Biochemist: The target is a bacterial DNA-binding protein, with this sequence: MLERPDLSALLKELPPFVARTFPRFKELTGYSSRTVANLDCLGQGPKKRILLGNTVAYERESLIEWLEARSRTLS

The starting nanobody, numbered sequentially along its chain, is: QVQLVESGGGLVQAGGSLRLSCTASGYTGGPLIMAWYRQAPGKERELVAAINLVGMTNYADSVKGRFTISRDNTKNTVSLQMDSLKPEDTAVYYCNALGRGRGSREYNDFWGQGTQVTVSS

Modelled complex:
């Protein structure tokens, strides 16, 4: 009975690339930047990313898809 | 101009309930995050609860199970239902929002004026 949530409302309000240093990254995504960095090291992070200066930034569509895949609605 | 207008504070006995409300205006689109912070006399401001645009929530450990944050994206209103209140919850509660003000590309924090919550034992 668990469904993937639709998080697409965030796409219009996010920058095209969301850095791990984006303000309140944990409140925004539900994951600390450290947790996402660790998942990246395991090959389990959002698919499309870039180096933006000295930090990793995730393409917003890839970040949202990744969040949807890792989240479930509760009935 | 971004404005956050809070309401719902007051005096309540321990074990009682209050509901805080805050309406945000002046944003481009909706705020990415709306939150409640609190500051007791002599203490630093601390996060109480946050909710993002799609309803994901984050709570301080001290309020988990007692407080519930919610938002109405059509009105850009955030509410905090506070149940089982304790004297330790006494503080000024501030509404906060992260987003872009109208005409800006920058993501900034905006703050309300604060509303007093006093829990008597």
């Amino acid at each position: 009975m668990l469904e993937r949530p639709d998080l697409s409302a965030l796409l219009k309000e996010l920058p095209p690339f969301v850095a791990r240093t984006f303000p309140r990254f944990k409140e925004l995504t539900g994951y600390s930047s450290r947790t996402v960095a660790n998942l990246d090291c395991l090959g389990q992070g959002p698919k499309k990313r870039i180096l933006l200066g000295n930090t990793v930034a995730y393409e917003r569509e890839s970040l949202i898809e990744w969040l949807e895949a890792r989240s479930r609605t509760l009935s | 101009q971004v404005q956050l207008v809070e309401s719902g504070g007051g005096l309540v006995q321990a074990g009682g309930s209050l509901r805080l409300s805050c309406t945000a205006s002046g944003y481009t689109g909706g705020p990415l995050i709306m939150a409640w912070y609190r500051q007791a006399p002599g203490k630093e401001r601390e996060l109480v609860a946050a909710i993002n645009l799609v309803g994901m929530t984050n709570y301080a450990d001290s309020v988990k199970g007692r407080f519930t944050i919610s938002r109405d994206n059509t009105k850009n209103t955030v509410s905090l239902q506070m149940d089982s209140l304790k004297p330790e919850d006494t503080a000024v509660y501030y509404c906060n929002a992260l987003g872009r003000g109208r005409g800006s590309r920058e993501y900034n924090d905006f703050w309300g004026q604060g509303t007093q919550v006093t829990v008597s034992s």

Structural biologist: All the structures and effects here come from computation, not from experimental measurement.

Biochemist: The first step is L32Q, in the binder's CDR1. What happens?

Structural biologist: It is predicted to be severely damaging. L32 rests against the target's E13, L14, F22 and L28, whereas the glutamine variant has no reliable pose. A polar amide probably suits this largely hydrophobic patch poorly.

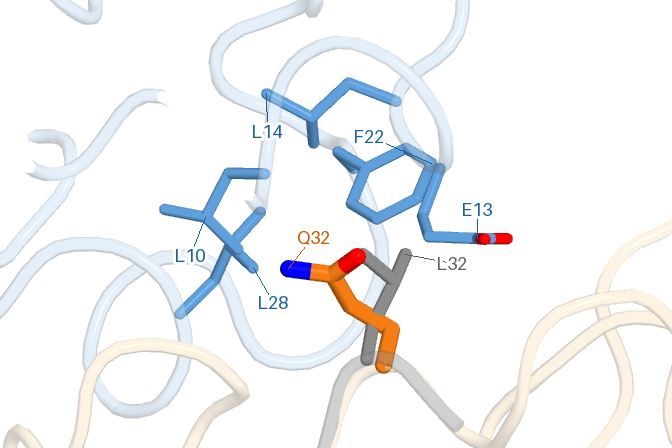
L32Q laid onto the earlier pose near target L10, E13, L14, F22 and L28, with the old side chain gray, the new one orange and target residues blue. Each close-up shows one of several predicted models, with close polar atoms joined by dashes; the text follows the consensus of the predictions, so the two can differ.

Biochemist: What about L98F, in CDR3?

Structural biologist: That ranks far higher and becomes the baseline. Leucine contacts the target's P23 and R24; phenylalanine keeps both and reaches F22, while binder R100 gains a hydrogen bond to the target's K12 backbone. The broad ring plausibly covers this surface more fully.

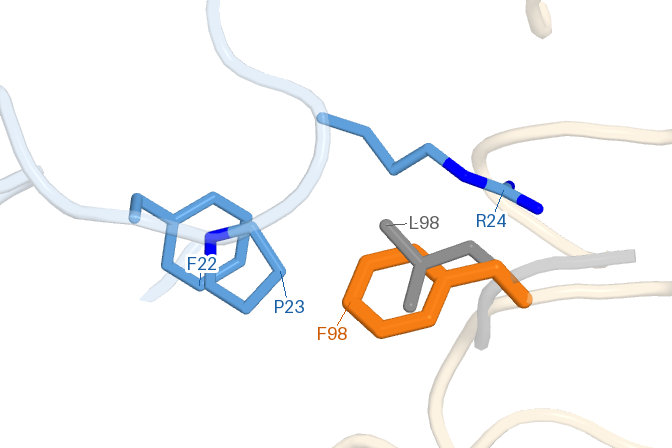
L98F with target F22, P23 and R24.

Biochemist: And L32F on that baseline?

Structural biologist: It ranks lower, so leucine stays. The ring retains leucine's partners and adds target L10, and binder V54 picks up target E68. However, binder R100 loses its bond to K12. The extra bulk may nudge the interface out of its best fit.

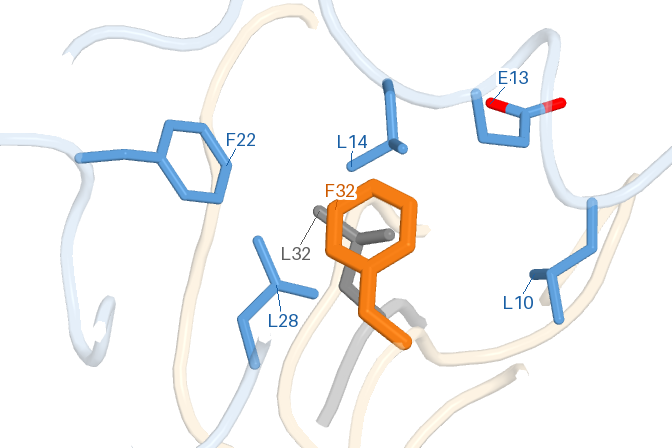
L32F with target L10, E13, L14, F22 and L28.

Biochemist: How does G29S/A50R/Y107S fare, with one swap in each CDR?

Structural biologist: It ranks far lower, adopts a different pose and is dropped. Before, binder G29 grazes target E13, A50 grazes E27, and Y107 bonds to the E13 backbone while lying against P15 and F22. Afterwards, S29 has no consistent partner, R50 forms salt bridges with target E59 and E61, and the S107 backbone bonds to target K47. No single swap can be blamed.

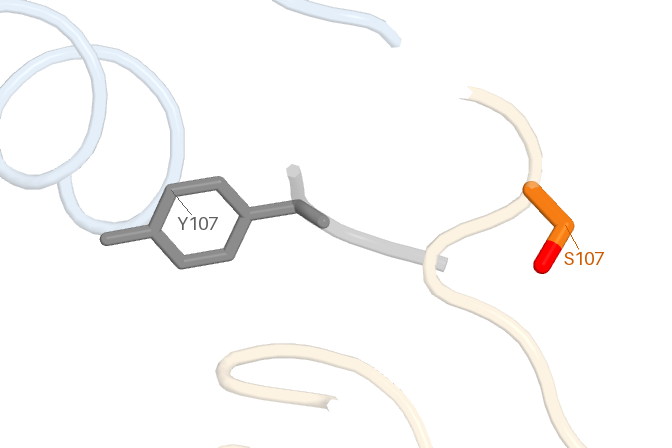
Y107S, with the old binder laid onto the new pose and no target residue close enough to draw.

Biochemist: Next is R100V, in CDR3.

Structural biologist: The prediction is heavy damage, so arginine remains. It bonds to the target's K12 backbone and forms a salt bridge with E13, while valine only brushes E13. A short, uncharged side chain can supply neither interaction, which likely explains the loss.

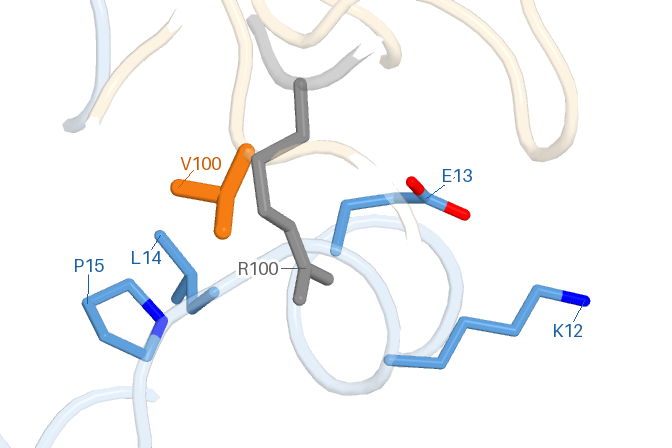
R100V with target K12, E13, L14 and P15.

Biochemist: What does G30N/I33V/F98Y do, across CDR1 and CDR3?

Structural biologist: It ranks lower and is set aside. Binder position 30 skims target E13 either way, and tyrosine keeps phenylalanine's contacts with F22, P23 and R24. Position 33 goes from contacting target R24, E27 and L28 to E27 alone. That thinner packing or the added polar groups could matter, but this step cannot separate them.

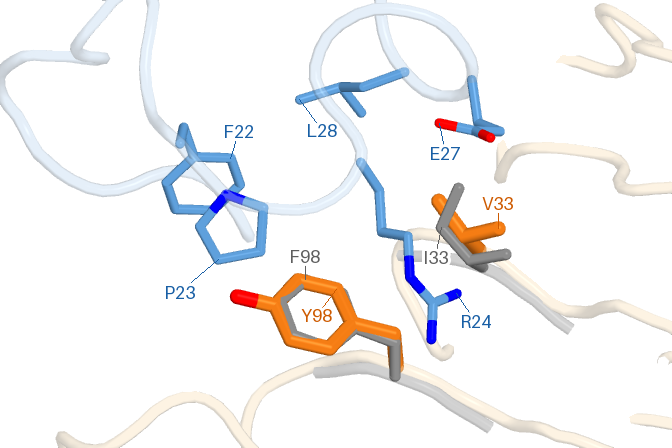
F98Y and I33V with target F22, P23, R24, E27 and L28.

Biochemist: And I33V by itself?

Structural biologist: It is predicted to be tolerated, ranking about level, and the baseline keeps isoleucine. Valine holds target R24 and L28 while giving up E27. Its similar branched, hydrophobic shape seems sufficient, so the previous loss probably involves the other swaps or their combination.

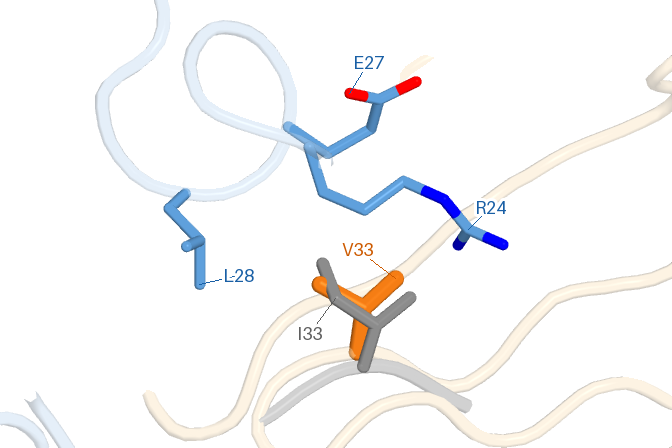
I33V with target R24, E27 and L28.

Biochemist: What comes of F98D?

Structural biologist: It ranks far below the baseline. The ring's packing against target F22, P23 and R24 gives way to no dependable pose. Aspartate might seem a partner for R24, but this spot appears to need nonpolar surface more than opposite charge.

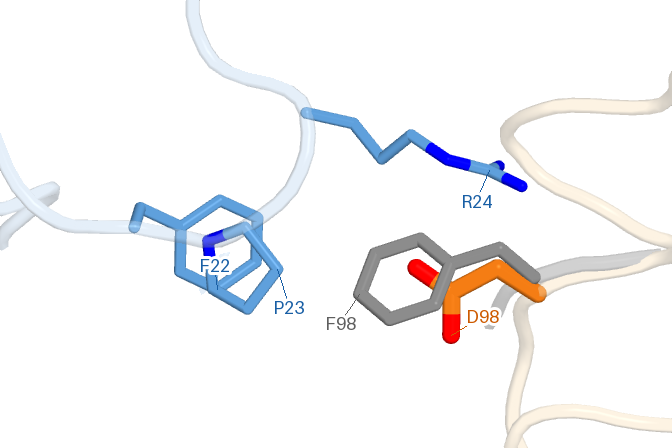
F98D laid onto the earlier pose, with target F22, P23 and R24.

Biochemist: Then L32I/F98Q/D109E, again in CDR1 and CDR3?

Structural biologist: That is predicted to be very damaging, and none is kept. In the baseline, binder L32 and F98 both pack against target F22, and binder D109 forms a salt bridge with target R24. The variant cannot be placed with confidence. It shifts a branch point, removes a ring and lengthens an acid, and any of these could contribute.

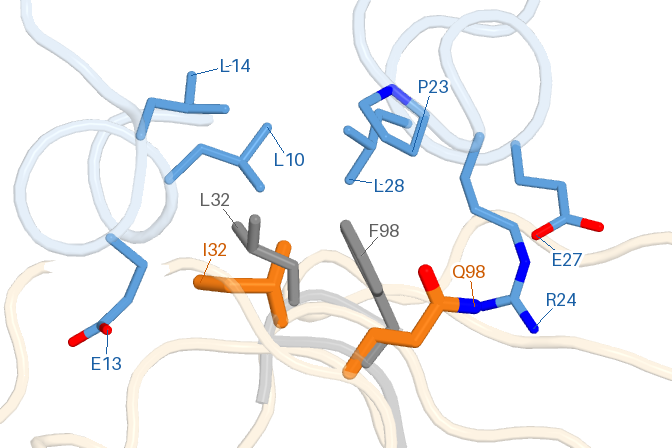
L32I and F98Q laid onto the earlier pose, with target L10, E13, L14, P23, R24, E27 and L28.

Biochemist: How about Y107L, in CDR3?

Structural biologist: It ranks much lower, so tyrosine stays. Leucine still contacts target P15 and F22 but loses the hydrogen bond to the E13 backbone. Binder L32 also loses F22, although framework L47 gains target E27. Hydrophobicity alone seems insufficient; the hydroxyl, the ring's shape or both probably matter.

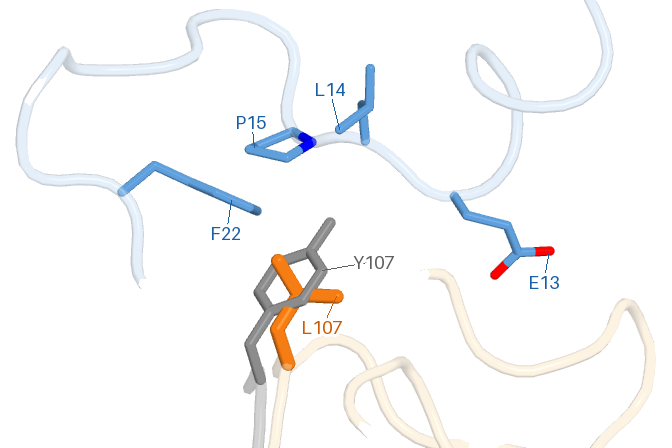
Y107L with target E13, L14, P15 and F22.

Biochemist: What is the result for I33L?

Structural biologist: It ranks lower and is not adopted. Leucine keeps target R24 and E27 but loses L28. Since valine is tolerated, branching next to the backbone, which isoleucine and valine share, may fit better here.

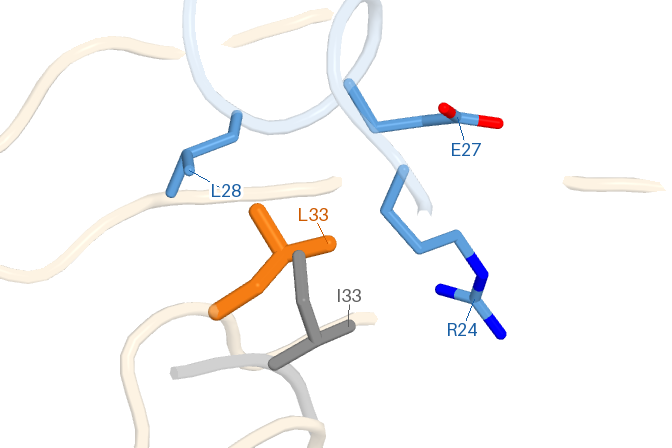
I33L with target R24, E27 and L28.

Biochemist: And G29R/L53R/Y107F, spanning the three CDRs?

Structural biologist: Severe damage is predicted, with no credible pose, so the baseline stands. In it, binder G29 lightly touches target E13, L53 lies against A9, L10 and E13, and Y107 bonds to the E13 backbone. The swaps add two bulky positive charges and remove a hydroxyl, but their individual effects are unresolved.

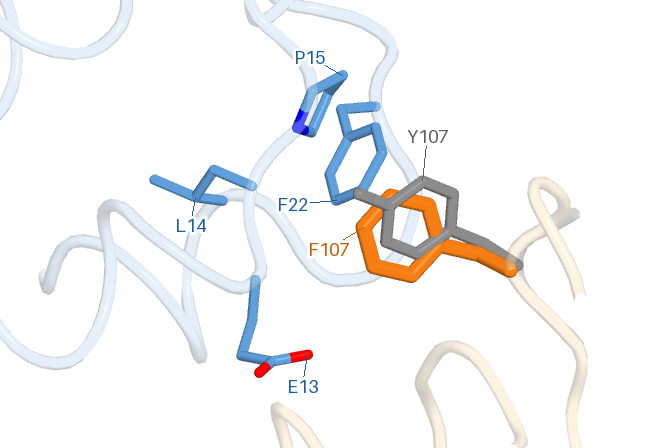
Y107F laid onto the earlier pose, with target E13, L14, P15 and F22.

Biochemist: What does I33D give?

Structural biologist: A far lower rank. Isoleucine sits against target R24, E27 and L28, while the aspartate variant finds no convincing pose. Putting an acid beside E27 and the nonpolar L28 is probably costly, even with R24 nearby.

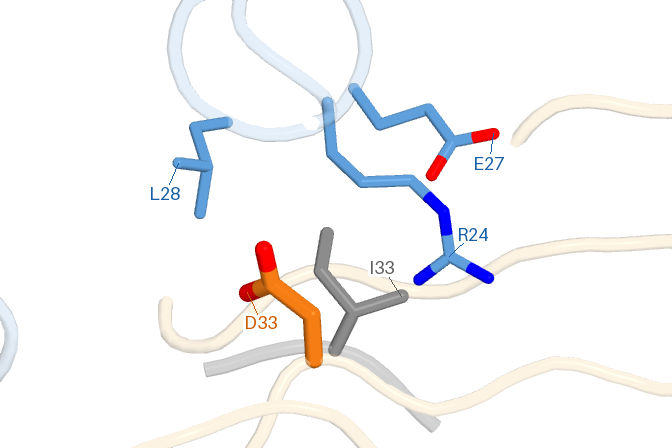
I33D laid onto the earlier pose, with target R24, E27 and L28.

Biochemist: And I33S?

Structural biologist: It too is predicted to be highly damaging, with no trustworthy pose in place of those contacts. Serine is neutral, so charge cannot be the whole explanation. The position seems to need hydrophobic bulk, and isoleucine stays.

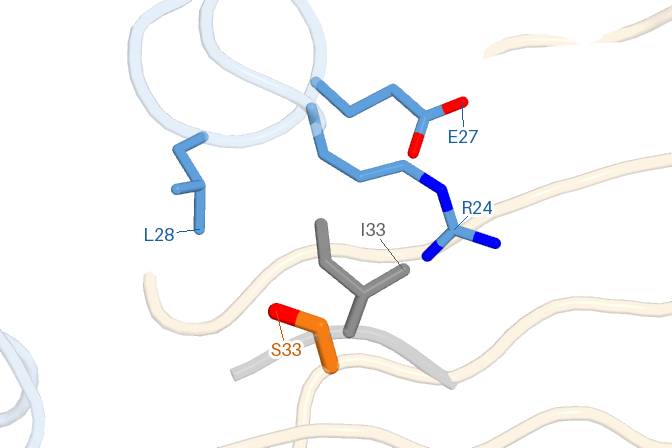
I33S laid onto the earlier pose, with target R24, E27 and L28.

Biochemist: Next, N96T, at the base of CDR3.

Structural biologist: It falls far down the ranking and is discarded. Asparagine hydrogen-bonds to target R24; with threonine, the pose is uncertain. Threonine is polar too, but may lack the reach and geometry to meet that arginine.

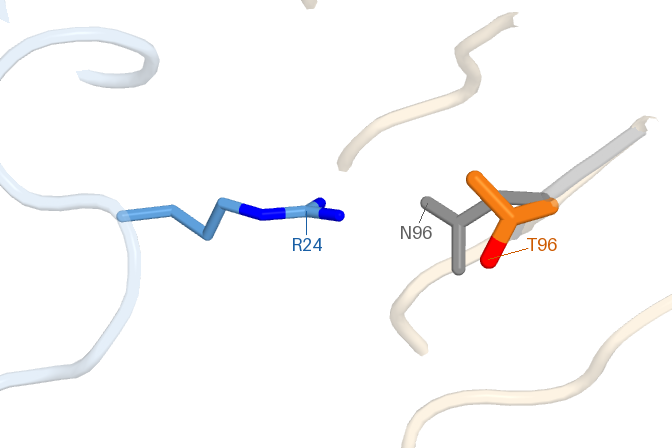
N96T laid onto the earlier pose, with target R24.

Biochemist: How does M56L, in CDR2, compare?

Structural biologist: It is predicted to be advantageous and becomes the baseline. Methionine packs against target T29, whereas leucine lightly touches the target's stretch from K26 to G30. Its lower flexibility might help, but these faint contacts don't clearly explain the gain.

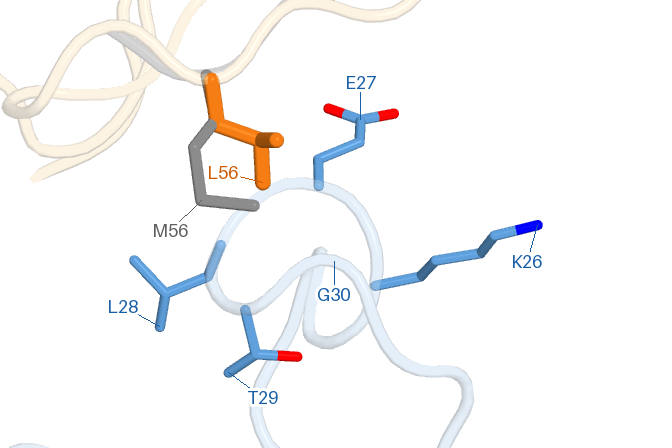
M56L with target K26, E27, L28, T29 and G30.

Biochemist: And N58S, further along CDR2?

Structural biologist: It is predicted to be tolerated, with no real change in rank, so asparagine is retained. Both side chains merely graze target E27, suggesting that little depends on this peripheral contact.

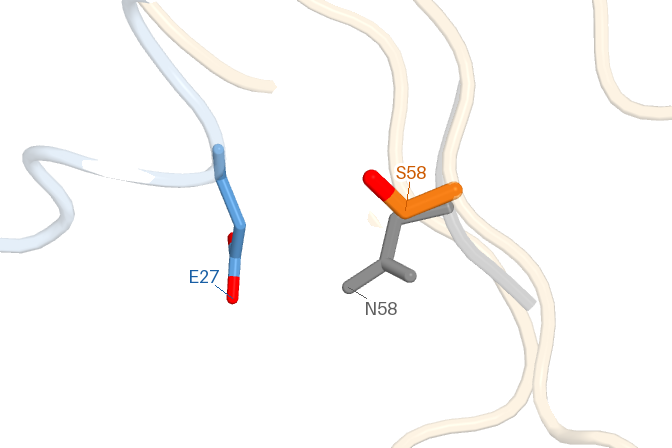
N58S with target E27.

Biochemist: What about L53T, in the same loop?

Structural biologist: It ranks lower, and leucine is kept. Leucine packs against target L10 and E13, while threonine only skims A9 and L10. The shorter, more polar side chain probably covers this helix less well.

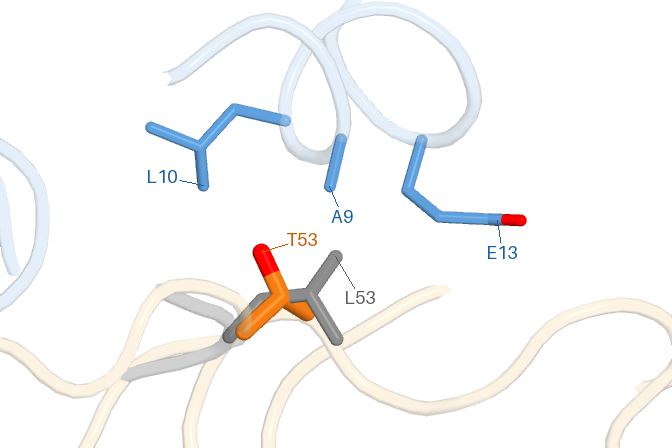
L53T with target A9, L10 and E13.

Biochemist: How does G30N/A50S/E106T fare, with a swap in each CDR?

Structural biologist: It ranks higher, and all three are carried forward. Binder position 30 goes from grazing target E13 to hydrogen-bonding with it through its own backbone. At position 50, serine's hydroxyl turns a faint contact with target E27 into a hydrogen bond. Position 106 has no stable target contact before or after. The new bonds plausibly help, but no swap is isolated, and G30N also appeared in a lower-ranking combination.

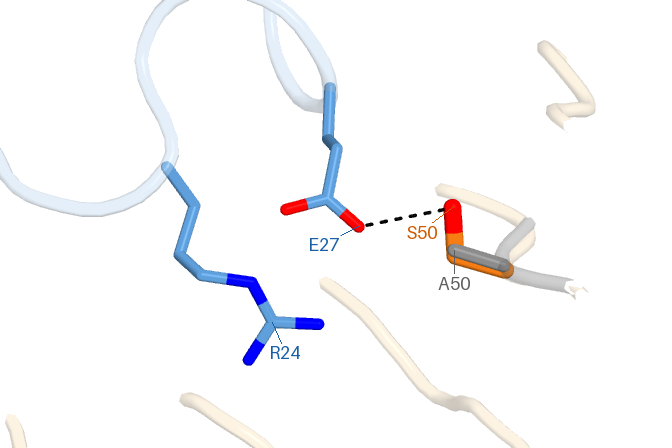
A50S with target R24 and E27.

Biochemist: Which design ranks best overall?

Structural biologist: That one, carrying G30N/A50S/M56L/L98F/E106T. It ranks far above the start and has a confidently predicted interface, though real binding is unknown. Its sequence is: QVQLVESGGGLVQAGGSLRLSCTASGYTGNPLIMAWYRQAPGKERELVASINLVGLTNYADSVKGRFTISRDNTKNTVSLQMDSLKPEDTAVYYCNAFGRGRGSRTYNDFWGQGTQVTVSS

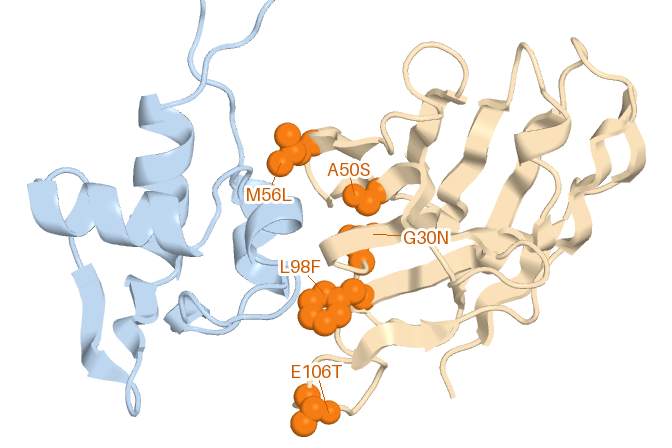
The final complex, with the target pale blue, the binder pale orange and side chains differing from the start as orange spheres.

Biochemist: So what does this target want from a binder?

Structural biologist: The predictions favor well-fitted hydrophobic side chains over the target's L10, L14, F22, P23 and L28. On the binder, that means leucine at 32 and 53, isoleucine or valine at 33, and phenylalanine at 98, with leucine preferred to methionine at 56.

Around these, they favor precisely placed polar groups: binder Y107 and R100 bonding to the target's E13 and K12 backbones, and binder N96 and D109 engaging target R24. Binder N30 and S50 add modelled bonds to target E13 and E27, though their support comes only from a combined step.

They disfavor polar or charged replacements at the hydrophobic positions, a ring at 32, leucine at 33, and shorter side chains at 96, 100 or 107.